# Fitting a minibinder to the strand and helices of EACC1

The binder covered an exposed strand and the neighbouring helices of EACC1, effector-associated constant component 1 from Streptomycetaceae. All structures and binding outcomes here were predicted by computer rather than measured.

Target sequence: MLMRLRVDGEGAEDELRSLREWLLDDPDIRYYATISWDSAPPEPGEMGATEWLQLVTDNGWQVANFAVAYLAWRRTRRSGCELTIERNGITVTIKGISDTEIAEHIERSLSGE

Starting 75-residue minibinder: SRRRREAKERRIRAEIMAIGDEIVAAFRKKYPNVRITVVMEKEFDEETNIITLNLFIRIGDLGLLIIIREKMPAN

Backbone model:
């Protein structure tokens, strides 16, 4: 299974480097996934290449283990990030959201019946 | 066709729910008493023919949004 990780926004390269170190420190990830850097050439008018981490696992490593590690890492950071994974031919986006934002959706679901 | 659209929607709905269940189970294993709330919202854009499933998961004071966006088969 192949997963690609990007961080959007200012300082994205430093954030992605920090995320890589965090993931490699997690035994549920370190022992079951291969993590590598990858990049694409810049598009016309862009200054730098697009960088991402790739995670490759051969043992049915679960998205959940990654999501748990990602959420723990995100709590130590001041900027948000978004990750995109491919599972069973479907592209899935996972991101953190504020408690205020999620509460609005929960409130609407409970009362909008 | 309508049957193809319904089948694809069922498949992506099942996939996002499976991902959500795995995440909830992982968090409950680490934090057995944490409060978890799960809400799904569906959006469909008729101009682009793209369905969006949003799965909102509240885990204690953490918020997680899982999104699947897929182009549907033509009618």
């Amino acid at each position: 299974m192949l997963m690609r990780l990007r961080v959007d926004g200012e300082g994205a390269e430093d954030e992605l480097r920090s995320l890589r170190e965090w993931l490699l420190d997690d035994p549920d990830i370190r022992y079951y996934a291969t993590i590598s850097w990858d990049s694409a050439p810049p598009e016309p008018g862009e200054m730098g290449a697009t960088e991402w981490l790739q995670l490759v696992t051969d043992n049915g490593w679960q998205v959940a283990n990654f999501a748990v590690a990602y959420l723990a890492w995100r709590r130590t950071r001041r900027s948000g990030c978004e990750l995109t994974i491919e599972r069973n031919g479907i592209t899935v986006t996972i991101k953190g959201i504020s408690d205020t934002e999620i509460a609005e959706h929960i409130e609407r679901s409970l009362s909008g019946e | 066709s309508r049957r193809r659209r319904e089948a694809k929607e069922r498949r992506i709905r099942a996939e996002i729910m499976a991902i959500g269940d795995e995440i909830v189970a992982a968090f409950r294993k680490k934090y057995p008493n944490v409060r978890i709330t799960v809400v799904m919202e569906k959006e469909f854009d008729e101009e682009t023919n793209i369905i969006t499933l949003n799965l909102f998961i509240r885990i204690g004071d953490l918020g997680l949004l899982i999104i699947i966006r897929e182009k549907m088969p033509a009618n």

The binder's third strand paired with the target backbone at T93, K95 and I97. Its first helix lay against target A64, A67, V68 and L71, while its first two strands covered target I102, H105 and I106. Each trial made replacements in the best binder so far, called the reference.

## Trial 1: R58K + E70Q

Binder R58, on the second strand, formed a salt bridge with target D99 and touched target I102 and I106. Third-strand E70 grazed target I90 and T91.

This form was predicted to perform far better than the start and became the reference. K58 lost the bridge, while Q70 settled against target I90. Removing a charge beside that hydrophobic residue may have helped, but the contacts hardly explained so large a gain.

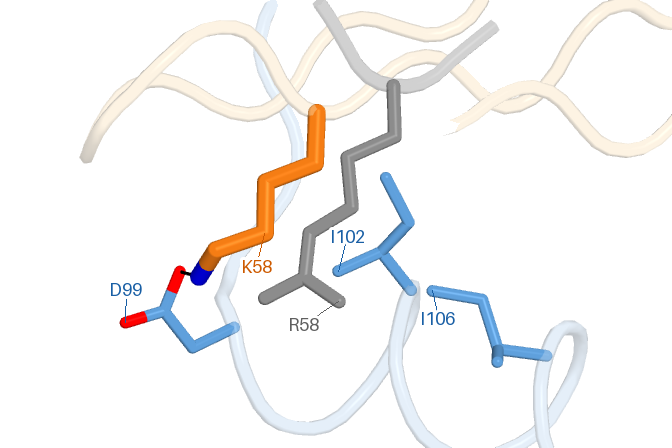
R58K, with the old side chain gray, the new one orange, and target D99, I102 and I106 blue. In every panel, a dashed line is a polar contact in that particular model; a bond that most other predictions lack is treated as absent in the text.

## Trial 2: Y31W + F44V + G63R

Binder loop residue Y31 touched target L71, F44 had no lasting contact, and third-strand G63 hydrogen-bonded to the backbone of target I97.

Predicted binding strength grew, and all three replacements were kept. W31 reached target V68 as well as L71, while V44 stayed unengaged. R63 retained the backbone bond, lay against target I97 and I102, and formed a salt bridge with target D99. Arginine's long stem and charged tip plausibly suited this mixed patch, though W31 could have shared the credit.

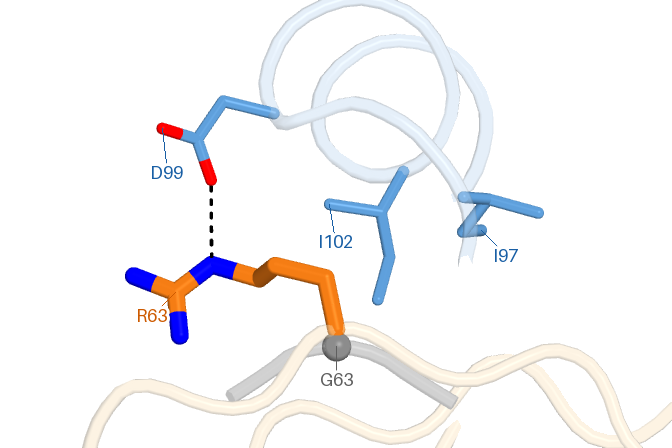
G63R beside target I97, D99 and I102.

## Trial 3: E15F + I19V + I57V

Binder helix residues E15 and I19 rested on target I90, and second-strand I57 skimmed target I102.

Modelled engagement was comparable to the reference, which stayed. F15 still met target I90, V19 lost steady contact, and V57 remained peripheral. These contacts probably mattered little, unless opposing effects cancelled.

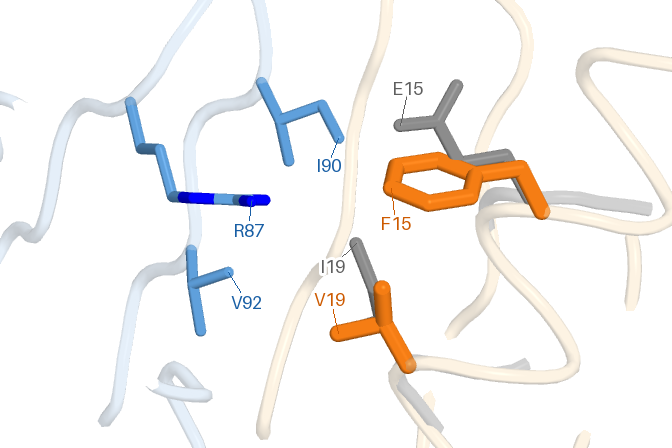
E15F and I19V with target R87, I90 and V92.

## Trial 4: E15D + I57S

Binder E15 again started against target I90, with I57 just reaching target I102.

The variant was predicted to perform on par with the reference and was set aside. The shorter D15 only brushed target I90, and S57 made no stable contact, again suggesting tolerant positions.

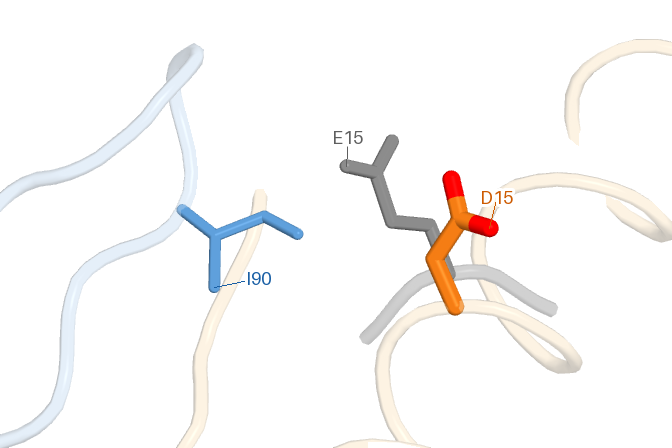
E15D next to target I90.

## Trial 5: I19T + L62Y + I68L

Binder I19 touched target I90, while third-strand L62 and I68 met target R75 and V92, respectively.

The computed call was a loss. T19 kept only a glancing contact, Y62 switched to target L71, and L68 stayed on target V92. Losing leucine's fit against target R75 was one possible cause.

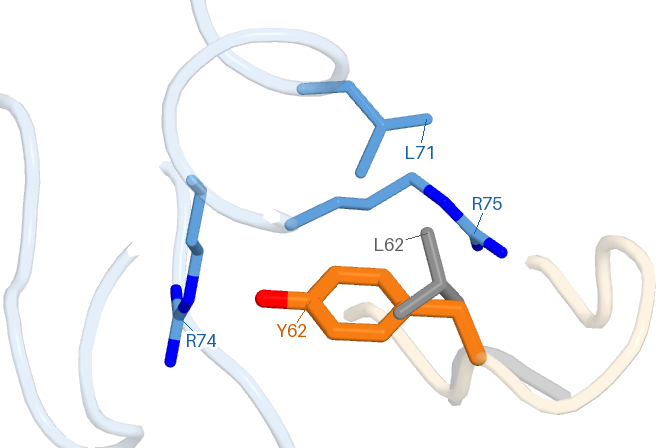
L62Y among target L71, R74 and R75.

## Trial 6: W31P + R63G + Q70E

Binder W31 covered target V68 and L71, R63 engaged target I97, D99 and I102, and Q70 touched target G89 and I90.

This form performed far worse than the reference in the prediction. P31 lost contact, G63 kept only its backbone bond, and E70 returned a charge beside target I90. Binder K58 picked up the bridge to target D99, apparently too little to offset the lost packing.

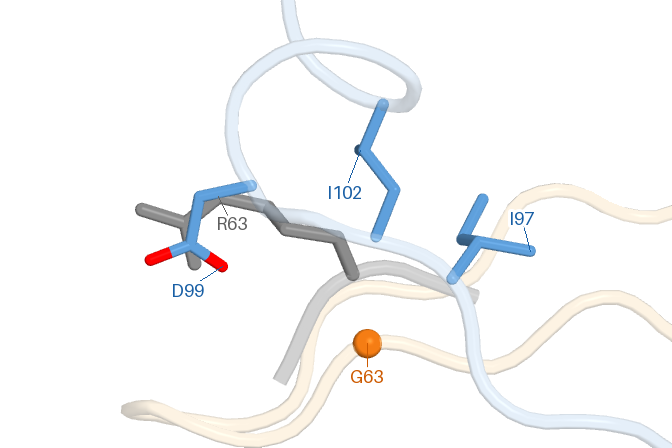
R63G with target I97, D99 and I102.

## Trial 7: I23W + R69Q

Binder helix residue I23 contacted target A64 and A67, and third-strand R69 made a backbone hydrogen bond with target T91.

Predicted binding strengthened, making this the new reference. W23 kept both alanine contacts and added target V63, I85, V92 and I94, while Q69 preserved the backbone bond. The large indole probably filled a hydrophobic pocket between the target's helix and strands, although neither replacement was tested alone.

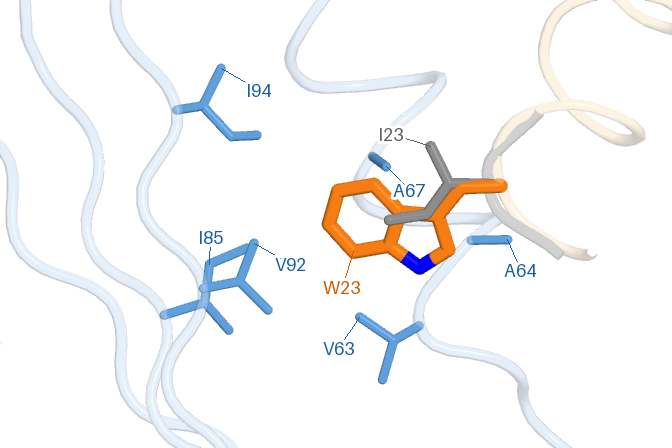
I23W amid target V63, A64, A67, I85, V92 and I94.

## Trial 8: V39Y + F56L

On the binder's sheet, V39 met target I106 and S109, and F56 covered target I97, I102 and H105.

The variant was predicted to perform far worse than the reference. Y39 traded target S109 for I102, L56 no longer reached target I97, and binder E41 lost a salt bridge with target R108. Enlarging one side chain while shrinking the other may have spoiled the fit against this target helix.

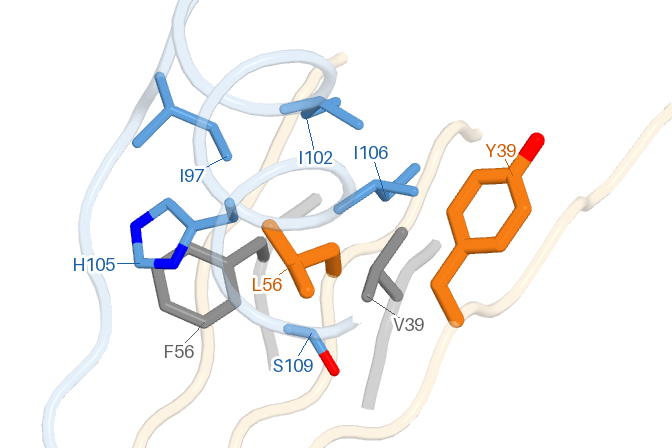
F56L and V39Y with target I97, I102, H105, I106 and S109.

## Trial 9: W23I + R63G

Binder W23 occupied the hydrophobic pocket, and R63 spanned target I97, D99 and I102.

Restoring both starting residues reduced modelled engagement. I23 reached only target A64 and A67, and G63 offered just its backbone bond. Binder K58 again bridged to target D99, suggesting that this charge pair could not substitute for the larger side chains.

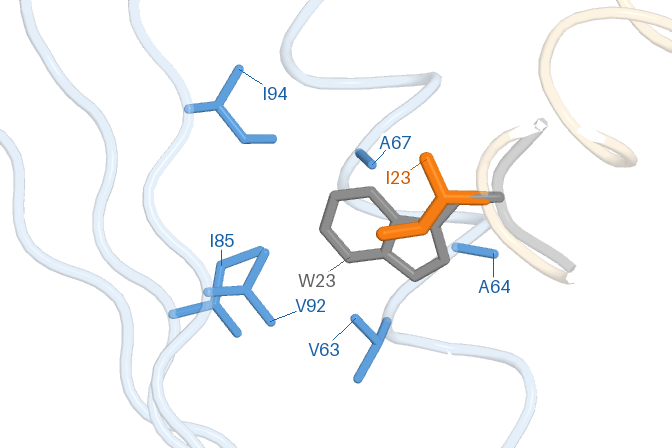
W23I with target V63, A64, A67, I85, V92 and I94.

## Trial 10: A26P + F56L + I66N

Binder A26 grazed target A64 and V68, F56 lay on target I97, I102 and H105, and third-strand I66 met target I94.

The predicted result was a large loss. The binder could not be placed reliably, leaving no contacts to interpret. Proline may have disrupted the helix, and asparagine would suit a hydrophobic partner poorly. F56L could also have contributed.

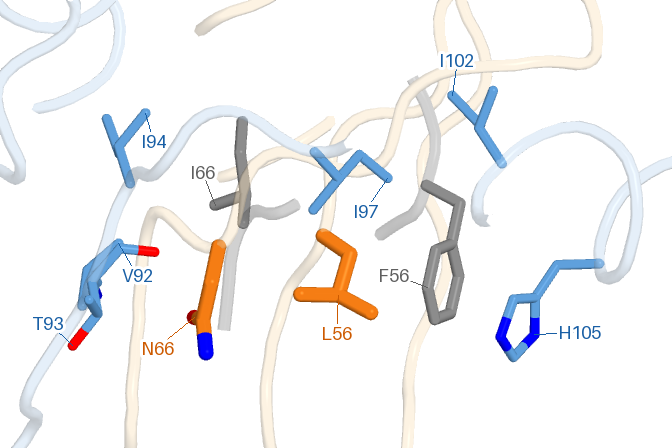
I66N and F56L overlaid on the reference's pose, near target I94, I97, I102 and H105.

## Trial 11: W23Q + T37M

Binder W23 sat between the target's helix and strands, while first-strand T37 lightly touched target I106.

This form was computed to perform far worse than the reference. Q23 hydrogen-bonded to the backbone of target W61 and V63 but abandoned most of the pocket. Binder F27 and W31 both lost target L71. The new bonds, and M37's closer contact with target I106, apparently could not repay the lost hydrophobic burial.

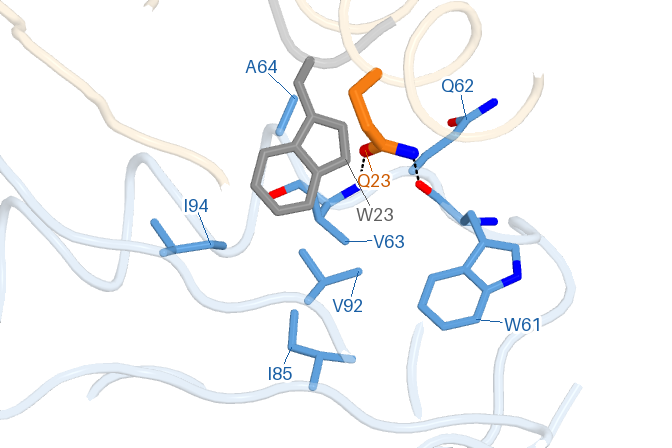
W23Q near target W61, V63, I85, V92 and I94.

## Trial 12: F56Y + Q70E

Binder F56 contacted target I97, I102 and H105, and Q70 rested on target I90.

Predicted binding strength shrank. Both residues kept their partners, and Y56 even added a hydrogen bond to target H105, though binder E41 stopped packing against that histidine. The cost may have come from placing a hydroxyl or a charge beside hydrophobic surface.

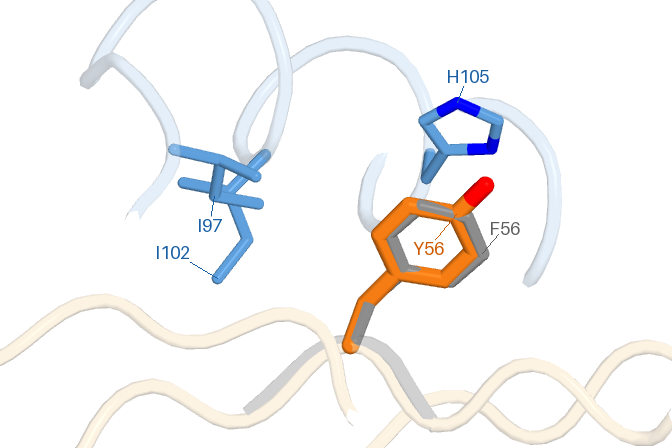
F56Y against target I97, I102 and H105.

## Trial 13: E22R + I57T + R63M

Binder E22 skimmed target Q62 and A64, I57 grazed target I102, and R63 held its salt bridge with target D99.

Modelled engagement fell below the reference. R22 and T57 remained marginal. M63 kept the backbone bond and touched target D99 and I102, but its neutral side chain could not form the bridge, a likely contributor.

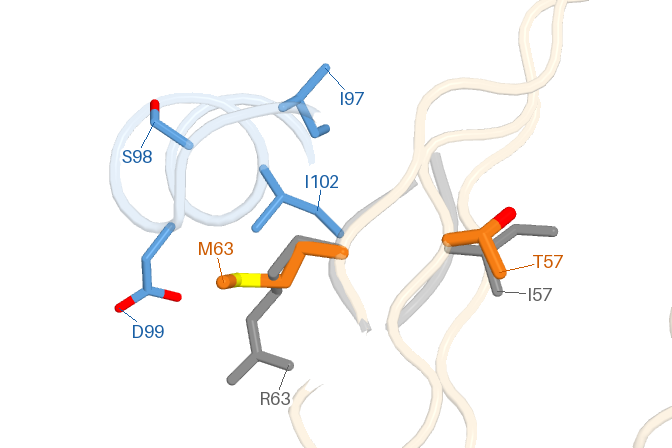
R63M and I57T with target I97, S98, D99 and I102.

## Trial 14: V39I + E41K

On the binder's first strand, V39 touched target I106 and S109, while E41 hydrogen-bonded to target H105 and paired with target R108.

The variant was predicted to perform worse than the reference. I39 kept the same partners, but K41 lost both interactions and put a positive charge near target R108. The charge reversal seemed the likelier cause.

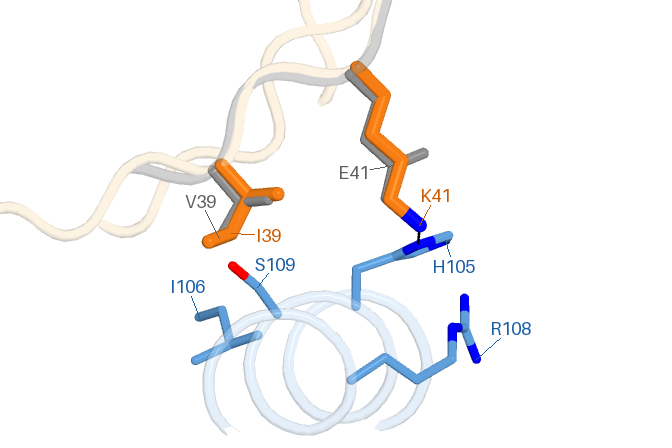
E41K and V39I beside target H105, I106, R108 and S109.

## Trial 15: I57V + R63Y + I67A

Binder I57 brushed target I102, R63 engaged target I97, D99 and I102, and I67 met target T93 through backbone and side chain.

The binding prediction was a loss. V57 changed little, Y63 lost both the salt bridge and the backbone bond, and A67 retained only its backbone bond. A looser grip along the binder's third strand probably contributed.

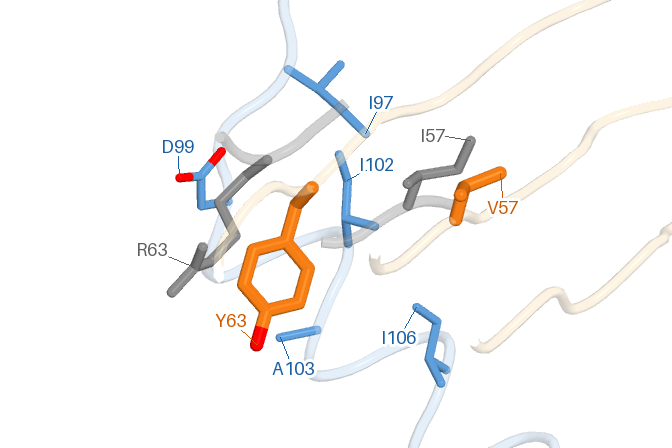
R63Y and I57V near target I97, D99 and I102.

## Trial 16: E41L + L62A + Q69R

Binder E41 engaged target H105 and R108, L62 leaned on target R75, and Q69 paired with the backbone of target T91.

This form was predicted to perform far worse than the reference. L41 touched only target S109, A62 lost steady contact, and R69 kept the backbone bond. Weakening contacts on both sides of the paired strand may explain the drop, though R69 could not be excluded.

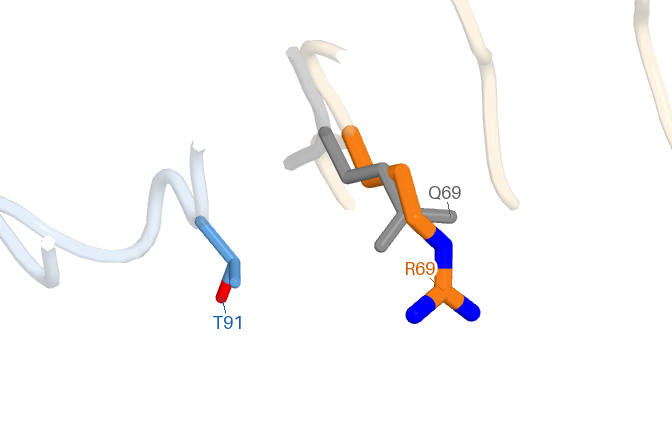
Q69R opposite target T91.

## The final design and what this target wants

The best design came from trial 7 and was predicted to bind far better than the start. It carried I23W + Y31W + F44V + R58K + G63R + R69Q + E70Q.

Final sequence: SRRRREAKERRIRAEIMAIGDEWVAAFRKKWPNVRITVVMEKEVDEETNIITLNLFIKIGDLRLLIIIQQKMPAN

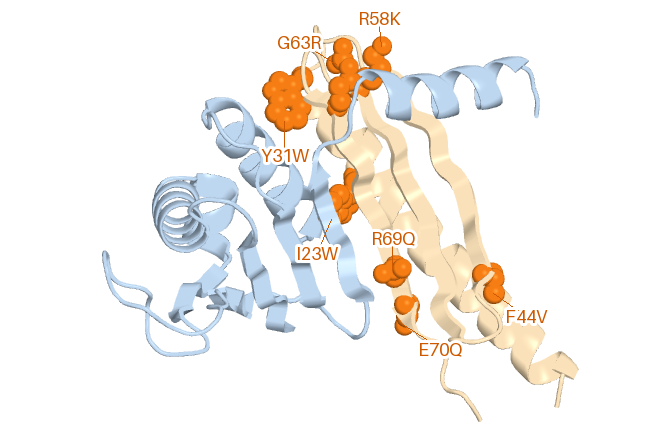
The final complex, with the target pale blue, the binder pale orange, and side chains that differ from the start as orange spheres.

Because replacements came in groups, individual preferences remained inferences. The predictions favored a strand whose binder positions 63, 65, 67 and 69 paired with the backbone of target I97, K95, T93 and T91, supported by hydrophobic side chains at 62 and 64 through 68. Beside it, they favored tryptophan at binder position 23 to fill the pocket, with aromatics at 27 and 31 over target L71.

They also favored complementary charges, with binder R63 facing target D99 and binder E41 facing target H105 and R108. A compact hydrophobic residue at binder position 39, phenylalanine at 56 and neutral glutamine at 70 completed the pattern, while 15, 19 and 57 appeared more tolerant.

The predictions argued against smaller or polar residues in the pocket, proline in or just after the binder's helix, a trimmed L62, and a positive charge facing target R108. Extra hydrogen bonds did not rescue variants that gave up packing.